# Editing a minibinder against an archaeal uroporphyrinogen III methyltransferase / synthase

The surface this binder covers is made largely of loops, with contributions from helices and strands. It mixes aliphatic side chains with histidines, an asparagine and charges of both signs. It belongs to an archaeal uroporphyrinogen III methyltransferase / synthase, and the sequence shown may be a single domain of that protein.

Target sequence: MQNRKKIAVFRPENVLKKTKEIADRYGFDFFGFPLFELVEREGALAEIESVFVEGVDIAVFTSINGVKKTFGICNGKFNLKKKFQDDNVAVCAIGPATKAELANNGLHVHIMPVEYSSDGLKKVFGAIEVKDTRIVFLRSSEGGKDIITFLDGNGAFVTDIAIYNVNEIALAECEELFNELVWYGPDYVIFTSSMTFRIFLKHTKKLNIIEKVFENAKIVAIGDLTAETITEEGLNVDLIAQKSTISDLLKEIREDL

Starting minibinder, 63 residues: MYEEFREYLKKQPVKNQAQVIVLFHAFADSKGVTVDPENTAEVQTILFKLGDILEEYKKLKAQ

A model of the two together, with the target as the first chain:
């Protein structure tokens, strides 16, 4: 009887089902649970309503989660789509995935940088006269301020609305899952961000289970930054994904077998 | 299409370049053309060719 290789992944709740489906497609057994939550920020809806009283010329979305959370908190309370249409708001998406999510919510994207980054946003907004333009960012509280400073320095009226926070899940809420992880005995333990690894390490140190979790497991990192974080803590990284998607990472693991 | 859009734009209450971009996307769509939002050069070409109209509009709004 053939047994599938076992992978352990720590991703937010909203993507775990999709991650499991991808793992199944590549022939992996799967164990996963979140180490942080995306929590809607109290007061965000009031700030959205307030900024539209003043008027919005450009609305900027920098992630799929920013789009989902914004429309989620407005659902049944503030008709965001109608307001964008009535006020002829220019919609800016940082990249194609964000654009696709906006389209799922009925919004046409007018502005998108060639490079899907803060520097790309600077370049595209450098080509537009933003002086006296009212610009709103609808994103996580973790968003970098470099683009805000840039736009403000060019005379725009920028409102940076934190739609949600990234909250660590306390050990008391996930201790049983860590015990189950030890019993699961993964062949691969996958870290998709430095923050995920830091939370994992914090909790596994407190439970004194690091060696048990990694006893028969290879450590896999998505990207060089995550790998560097792991290595700095004295652990060896067995595989570093060359591309930043979970699908490409799982494909690389399969091809290594 | 730019000259036709220019005549269209003269009849619109436009206050900034963001609105010109929105209106151009809608105008192009009415002609069966999809504007690529990634194409910064296309956005700049629109704004360059239509800059006089926007400046006239700004002067009216400043009153």
């Amino acid at each position: 009887m053939q047994n599938r290789k076992k992978i352990a992944v720590f991703r937010p709740e909203n993507v775990l089902k999709k991650t499991k489906e991808i793992a199944d497609r590549y022939g992996f057994d799967f164990f996963g649970f979140p180490l942080f939550e995306l929590v809607e920020r109290e007061g965000a809806l009031a700030e959205i309503e307030s900024v539209f009283v003043e008027g919005v010329d450009i609305a900027v979305f920098t992630s799929i989660n920013g789009v989902k959370k914004t429309f989620g908190i407005c659902n049944g309370k503030f008709n965001l789509k109608k307001k964008f249409q009535d006020d002829n708001v220019a919609v800016c998406a940082i990249g194609p995935a964000t654009k696709a999510e906006l389209a799922n919510n009925g919004l046409h994207v007018h502005i998108m940088p060639v490079e899907y980054s803060s520097d790309g946003l600077k370049k595209v907004f450098g080509a537009i006269e933003v002086k006296d333009t009212r610009i709103v960012f609808l994103r996580s509280s973790e968003g970098g301020k470099d683009i805000i400073t840039f736009l403000d320095g060019n005379g725009a009226f920028v409102t940076d609305i934190a739609i949600y926070n990234v909250n660590e899940i306390a050990l008391a809420e996930c201790e049983e899952l860590f015990n189950e992880l030890v019993w699961y005995g993964p062949d691969y333990v996958i870290f998709t961000s430095s923050m995920t690894f830091r939370i994992f390490l914090k909790h596994t140190k407190k439970l004194n289970i690091i060696e048990k979790v990694f006893e028969n497991a290879k450590i896999v990192a998505i990207g060089d930054l995550t790998a560097e974080t792991i290595t700095e803590e004295g652990l060896n990284v067995d595989l570093i994904a060359q591309k930043s998607t979970i699908s490409d990472l799982l494909k690389e693991i399969r091809e290594d077998l | 299409m730019y000259e036709e859009f220019r005549e269209y734009l003269k009849k619109q209450p436009v206050k900034n370049q963001a609105q010109v971009i929105v209106l151009f996307h809608a105008f192009a769509d009415s002609k069966g053309v999809t504007v690529d939002p990634e194409n910064t050069a296309e956005v700049q070409t629109i704004l360059f060719k239509l800059g006089d109209i926007l400046e006239e509009y700004k002067k009216l709004k400043a009153q």

Every structure and binding outcome here comes from prediction, and none from measurement.

The starting binder meets the target through helix 2, helix 3 and the loop preceding each. Each mutant is compared with the incumbent, the best design so far.

## Lys15Arg and Ile21Pro

With Lys15Arg and Ile21Pro, the mutant ranks far worse than the starting design. In the incumbent, binder Lys15 forms a salt bridge with target Asp57, and binder Ile21 rests against target Ile128. The mutant cannot be placed reliably on the target. Proline may disrupt helix 2, since it lacks a backbone amide hydrogen, but its effect is not isolated.

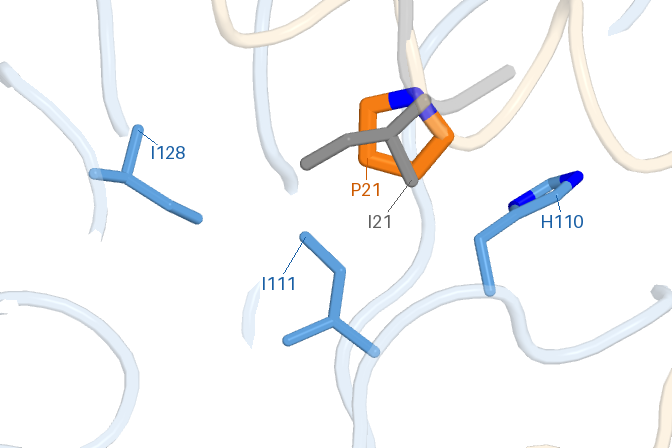
Ile21Pro beside target His110, Ile111 and Ile128, with the old side chain gray, the new one orange and target residues blue. Each close-up shows one of several predicted models, with close polar atoms joined by dashes; the description keeps to bonds found in a majority of the models.

## Lys15Arg and Ile21Leu

Pairing Lys15Arg with Ile21Leu sharply decreases predicted affinity. Charge and hydrophobicity are preserved, yet again no dependable binding mode emerges. The shared arginine is a suspect, although neither mutant separates it from the edit at position 21.

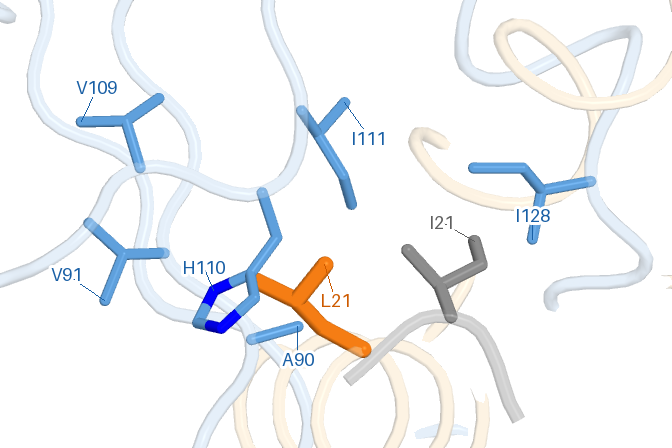
Ile21Leu, overlaid on the earlier design's pose, near target Ala90, His110, Ile111 and Ile128.

## Pro37Val and Glu38Asp

The Pro37Val, Glu38Asp mutant ranks far lower. Binder Pro37 lies along target residues Val109 to Met112 and shares a backbone hydrogen bond with Met112, while binder Glu38 hydrogen-bonds to target Tyr116. The mutant's placement is uncertain. Removing the proline ring may loosen the loop, and the shorter acid may fall short of the tyrosine.

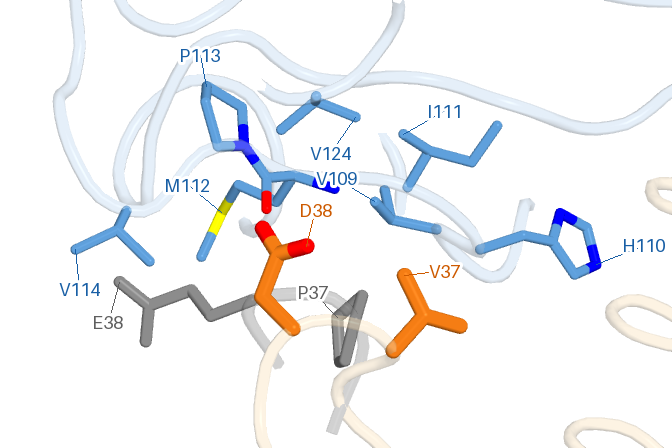
Pro37Val and Glu38Asp with target Val109 through Val114 and Val124.

## His25Gln and Glu38Gln

Predicted binding is reduced by His25Gln with Glu38Gln, so the starting design remains the incumbent. Binder His25 nestles against target His108 and His110, hydrogen-bonding to the former and to the backbone of the latter. Glutamine can also form hydrogen bonds, but may not reproduce the ring's fit. Position 38 loses its charge at the same time, and the modelled complex is too uncertain to show which change matters.

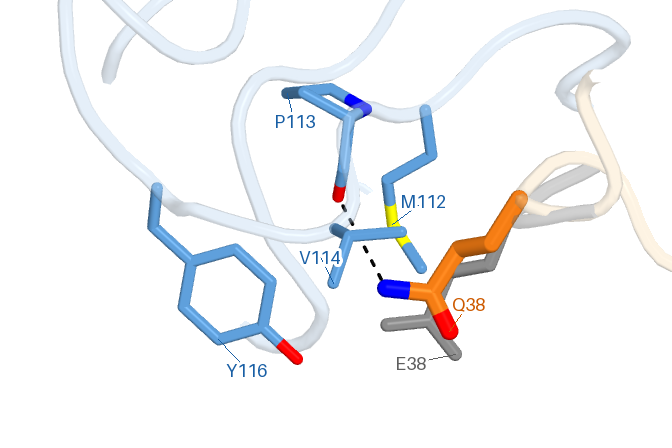
Glu38Gln beside target Met112, Pro113, Val114 and Tyr116.

## Gln17Glu and Gln44Tyr

Gln17Glu with Gln44Tyr ranks better, and both edits are carried forward. Binder residue 17 stays against target Glu129 but loses its hydrogen bond to that residue's backbone. Binder Gln44 had bonded to the backbone of target Ala127, whereas the tyrosine lies against target Ile128 and Glu129.

Elsewhere, binder Gln19 gains contact with target Asn88, while binder Ile21 leaves target Ile128. The broad aromatic ring may repay the lost hydrogen bonds, though the credit belongs to the pair.

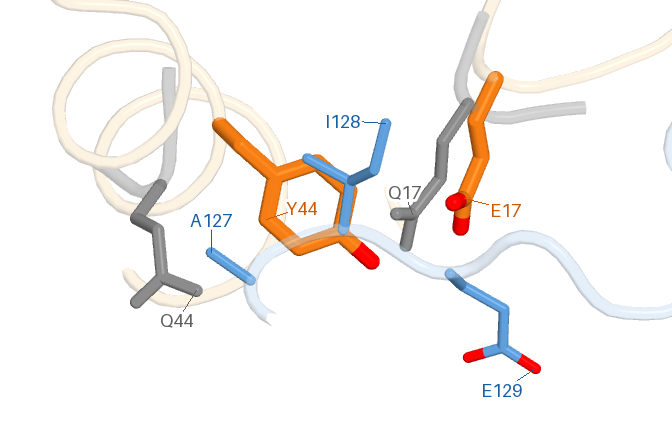
Gln44Tyr and Gln17Glu with target Ala127, Ile128 and Glu129.

## Val22His and Ala41Phe

The modelled interaction gets much weaker with Val22His and Ala41Phe. Binder Val22 fits against target Asn88, Ala90 and His110. Histidine keeps those neighbours and adds hydrogen bonds, while binder Phe41 makes fuller contact with target Ala127 than alanine did.

However, binder Thr40 loses its packing with target Ile111 and Val124. The larger side chains may prop the interface apart, and burying a polar ring can be costly. Extra hydrogen bonds do not guarantee a better design.

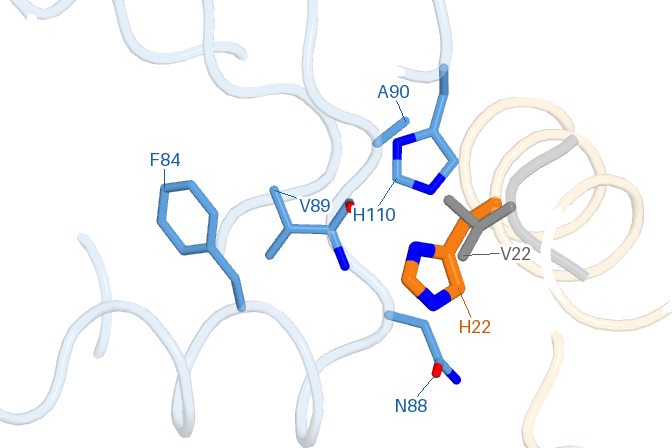
Val22His among target Phe84, Asn88, Val89, Ala90 and His110.

## Ala26Lys and Thr40Glu

Ala26Lys with Thr40Glu greatly increases predicted affinity, and this mutant becomes the incumbent. Binder Ala26 had no consistent partner, but the longer lysine reaches target Asn88 with a hydrogen bond. Binder Thr40 had bonded to the backbone of target His110 and touched target Ile111 and Val124. Glutamate lies against target Val114 instead.

The whole binder shifts. Its Ile21 now meets target Ile111 and its Glu17 meets target Ile128, while its loop gives up hydrogen bonds to target Met112 and Tyr116. The gain may reflect this new seating as much as either side chain.

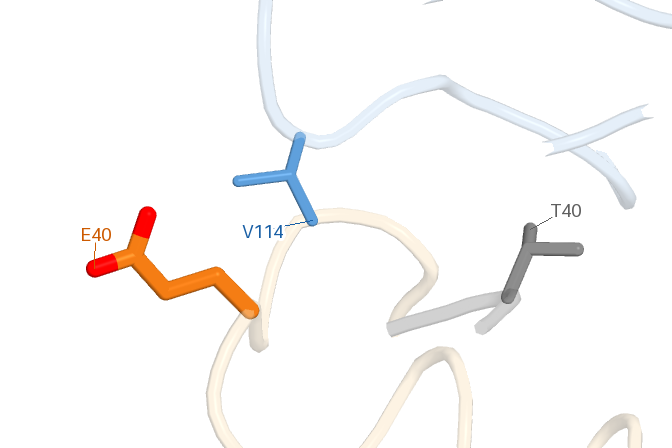
Thr40Glu beside target Val114, with the old binder overlaid on the new pose.

## Glu17Met and Pro37Leu

The mutant carrying Glu17Met and Pro37Leu ranks higher, and both edits are kept. Methionine retains contact with target Ile128 but drops the hydrogen bond that glutamate had regained to the backbone of target Glu129. In the shifted pose, binder Pro37 packed only against target Val109, whereas leucine also reaches target Lys99, His110 and Met112. Broader nonpolar contact plausibly outweighs the polar losses, which include a salt bridge from binder Asp36 to target Lys99.

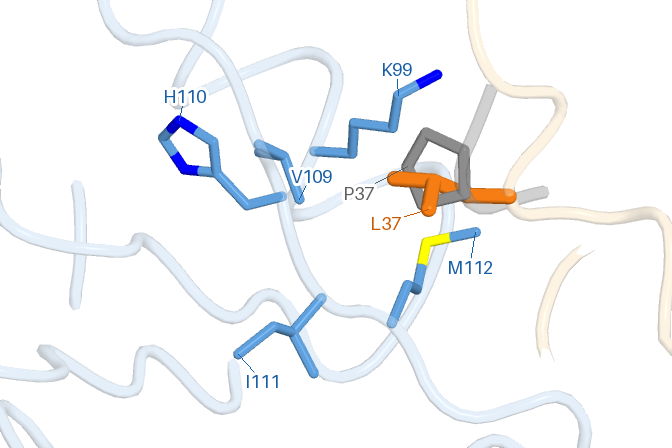
Pro37Leu with target Lys99 and Val109 through Met112.

## Ile21Val and His25Gln

Combining Ile21Val and His25Gln decreases predicted affinity. The shorter valine trades target Ile111 and Ile128 for His110. Glutamine remains against target His108 and His110 but makes none of the hydrogen bonds of binder His25. Either loss could account for the result.

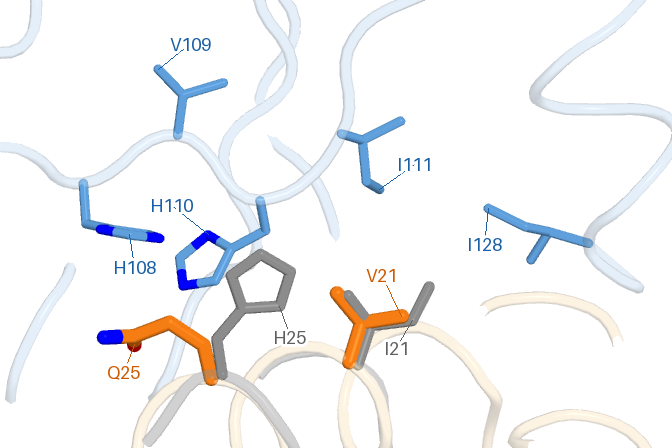
His25Gln and Ile21Val near target His108 through Ile111 and Ile128.

## His25Asn and Leu37Glu

With His25Asn and Leu37Glu, predicted binding is greatly reduced. Asparagine keeps the hydrogen bond to target His108 but misses the backbone of target His110. Glutamate forms a salt bridge with target Lys99 and still touches Met112, yet abandons target Val109 and His110. An exposed charge pair may be a poor exchange for leucine's packing, although the histidine edit could also be responsible.

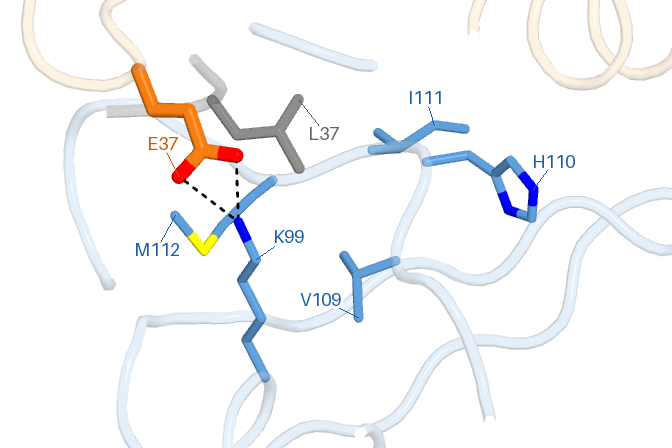
Leu37Glu beside target Lys99 and Val109 through Met112.

## Leu37Ala and Glu40Tyr

Leu37Ala plus Glu40Tyr ranks worse. Alanine merely grazes target Met112, giving up most of leucine's footprint. In the incumbent, binder Glu40 now has a salt bridge with target Lys123, which tyrosine forfeits while staying against target Val114. Binder Asp36 recovers its bridge to target Lys99, apparently without making up the difference.

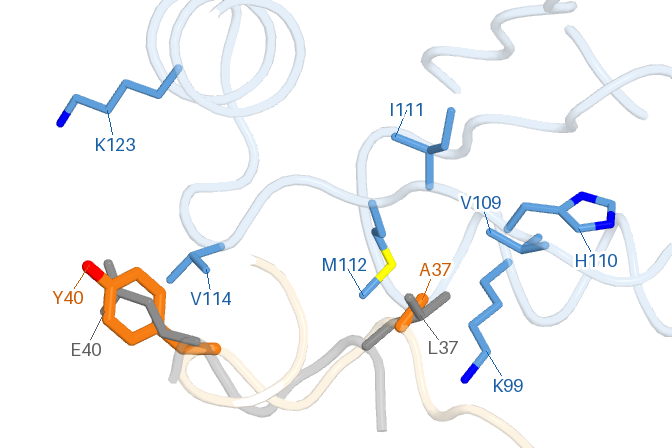
Leu37Ala and Glu40Tyr with target Lys99, Val109 through Met112, Val114 and Lys123.

## Glu38Gln and Glu40Lys

Glu38Gln with Glu40Lys leaves predicted binding essentially unchanged, and the incumbent stays. Binder Glu38 only brushes the target at this stage, and glutamine settles against target Pro96. Binder Lys40 loses the bridge to target Lys123 but keeps target Val114, which binder Val43 and Tyr44 now also touch. Either the salt bridge contributes little or the added packing offsets its loss.

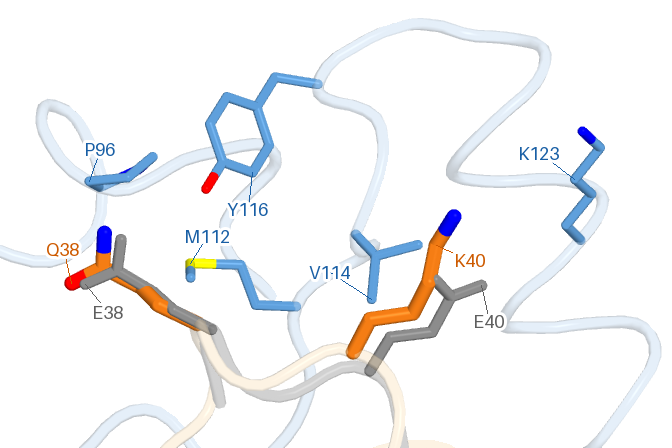
Glu38Gln and Glu40Lys near target Pro96, Met112, Val114, Tyr116 and Lys123.

## Ile21Leu and Val22Leu

Together, Ile21Leu and Val22Leu weaken the modelled interaction. Binder residue 21 keeps target Ile111 and Ile128, while residue 22 exchanges target Ala90 for Val89. Hydrogen bonds disappear between binder Lys26 and target Asn88, and between binder Tyr44 and the backbone of target Val124. As with histidine, extra bulk at position 22 may disturb the surrounding fit.

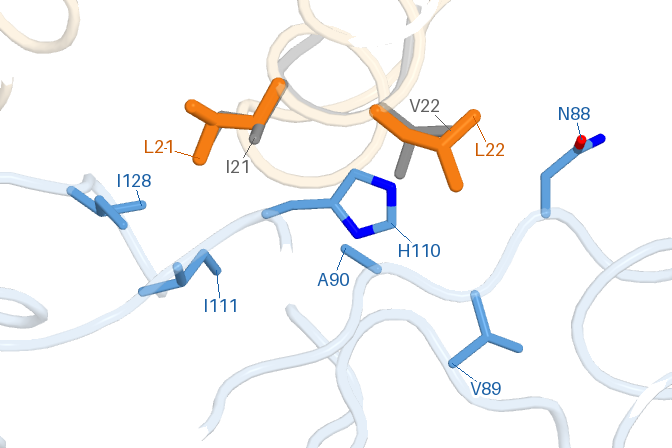
Val22Leu and Ile21Leu among target Asn88, Val89, Ala90, His110, Ile111 and Ile128.

## Asn16Asp and Ile21Val

The Asn16Asp, Ile21Val mutant ranks far lower. Binder Asn16 hydrogen-bonds to target Asp57, so aspartate would replace a donor with a repelling charge. Valine would also shorten the reach toward target Ile111 and Ile128. Both explanations rest on the incumbent's contacts, because the mutant has no trustworthy pose.

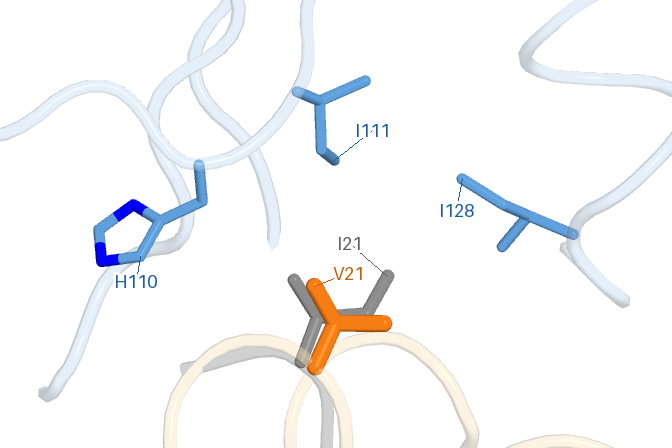
Ile21Val, overlaid on the earlier design's pose, beside target His110, Ile111 and Ile128.

## Lys15Ser and Ile21Leu

Lys15Ser with Ile21Leu ranks about the same and is not adopted. Binder Lys15 no longer has a lasting target contact, and serine makes none either. Leucine keeps target Ile111 but lets go of Ile128. It thus appears tolerable here, hinting that its partner edits drove the earlier declines, though the first of those arose in a different background.

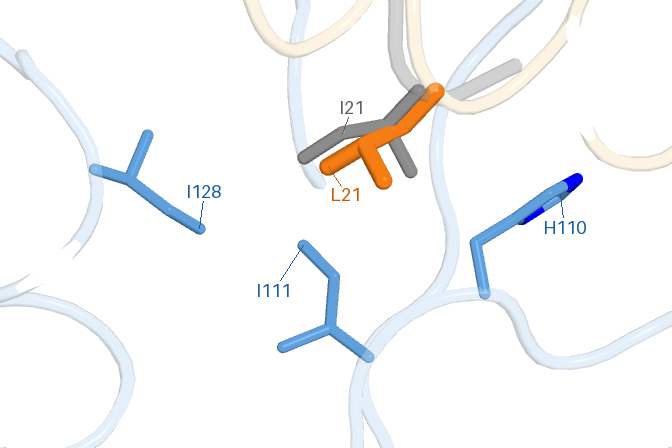
Ile21Leu with target His110, Ile111 and Ile128.

## The final design

The best design overall is the incumbent established by Glu17Met and Pro37Leu. It ranks far better than the start, from which it differs by Gln17Met, Ala26Lys, Pro37Leu, Thr40Glu and Gln44Tyr, and its interface is predicted with confidence.

Final sequence: MYEEFREYLKKQPVKNMAQVIVLFHKFADSKGVTVDLENEAEVYTILFKLGDILEEYKKLKAQ

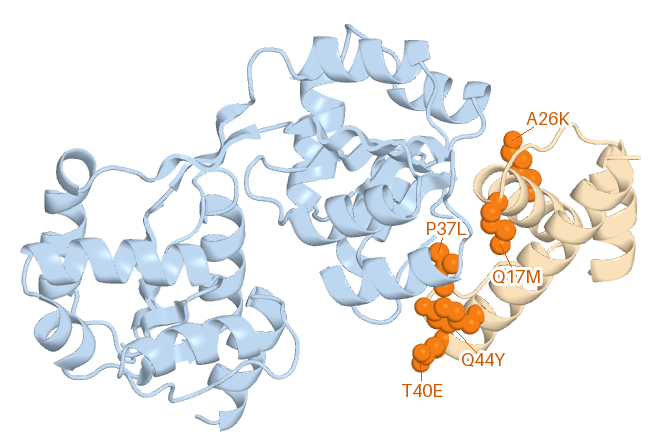
The final complex, with the target pale blue, the binder pale orange and side chains that differ from the start as orange spheres.

## What this target wants from a binder

The predictions favor broad nonpolar coverage, although paired edits make each position's preference an inference. Binder Met17, Ile21 and Leu47 gather around target Ile128, with Ile21 also meeting target Ile111. Binder Tyr44 covers target Val124 and Ala127. In the final pose, position 37 suits a sizeable aliphatic residue such as leucine, spanning target Lys99, Val109, His110 and Met112. Position 22 suits a compact valine beside target Ala90.

The favored polar links run from binder Asn16 to target Asp57, from binder His25 to target His108 and the His110 backbone, and from binder Lys26 to target Asn88. Binder position 40 takes a long side chain against target Val114, and its charge appears negotiable. Positions 15 and 38 look permissive in the final pose.

The predictions argue against proline within helix 2, an acid facing target Asp57, valine at binder position 21, extra bulk at 22, replacing His25 with an amide, and a tiny or acidic side chain at 37.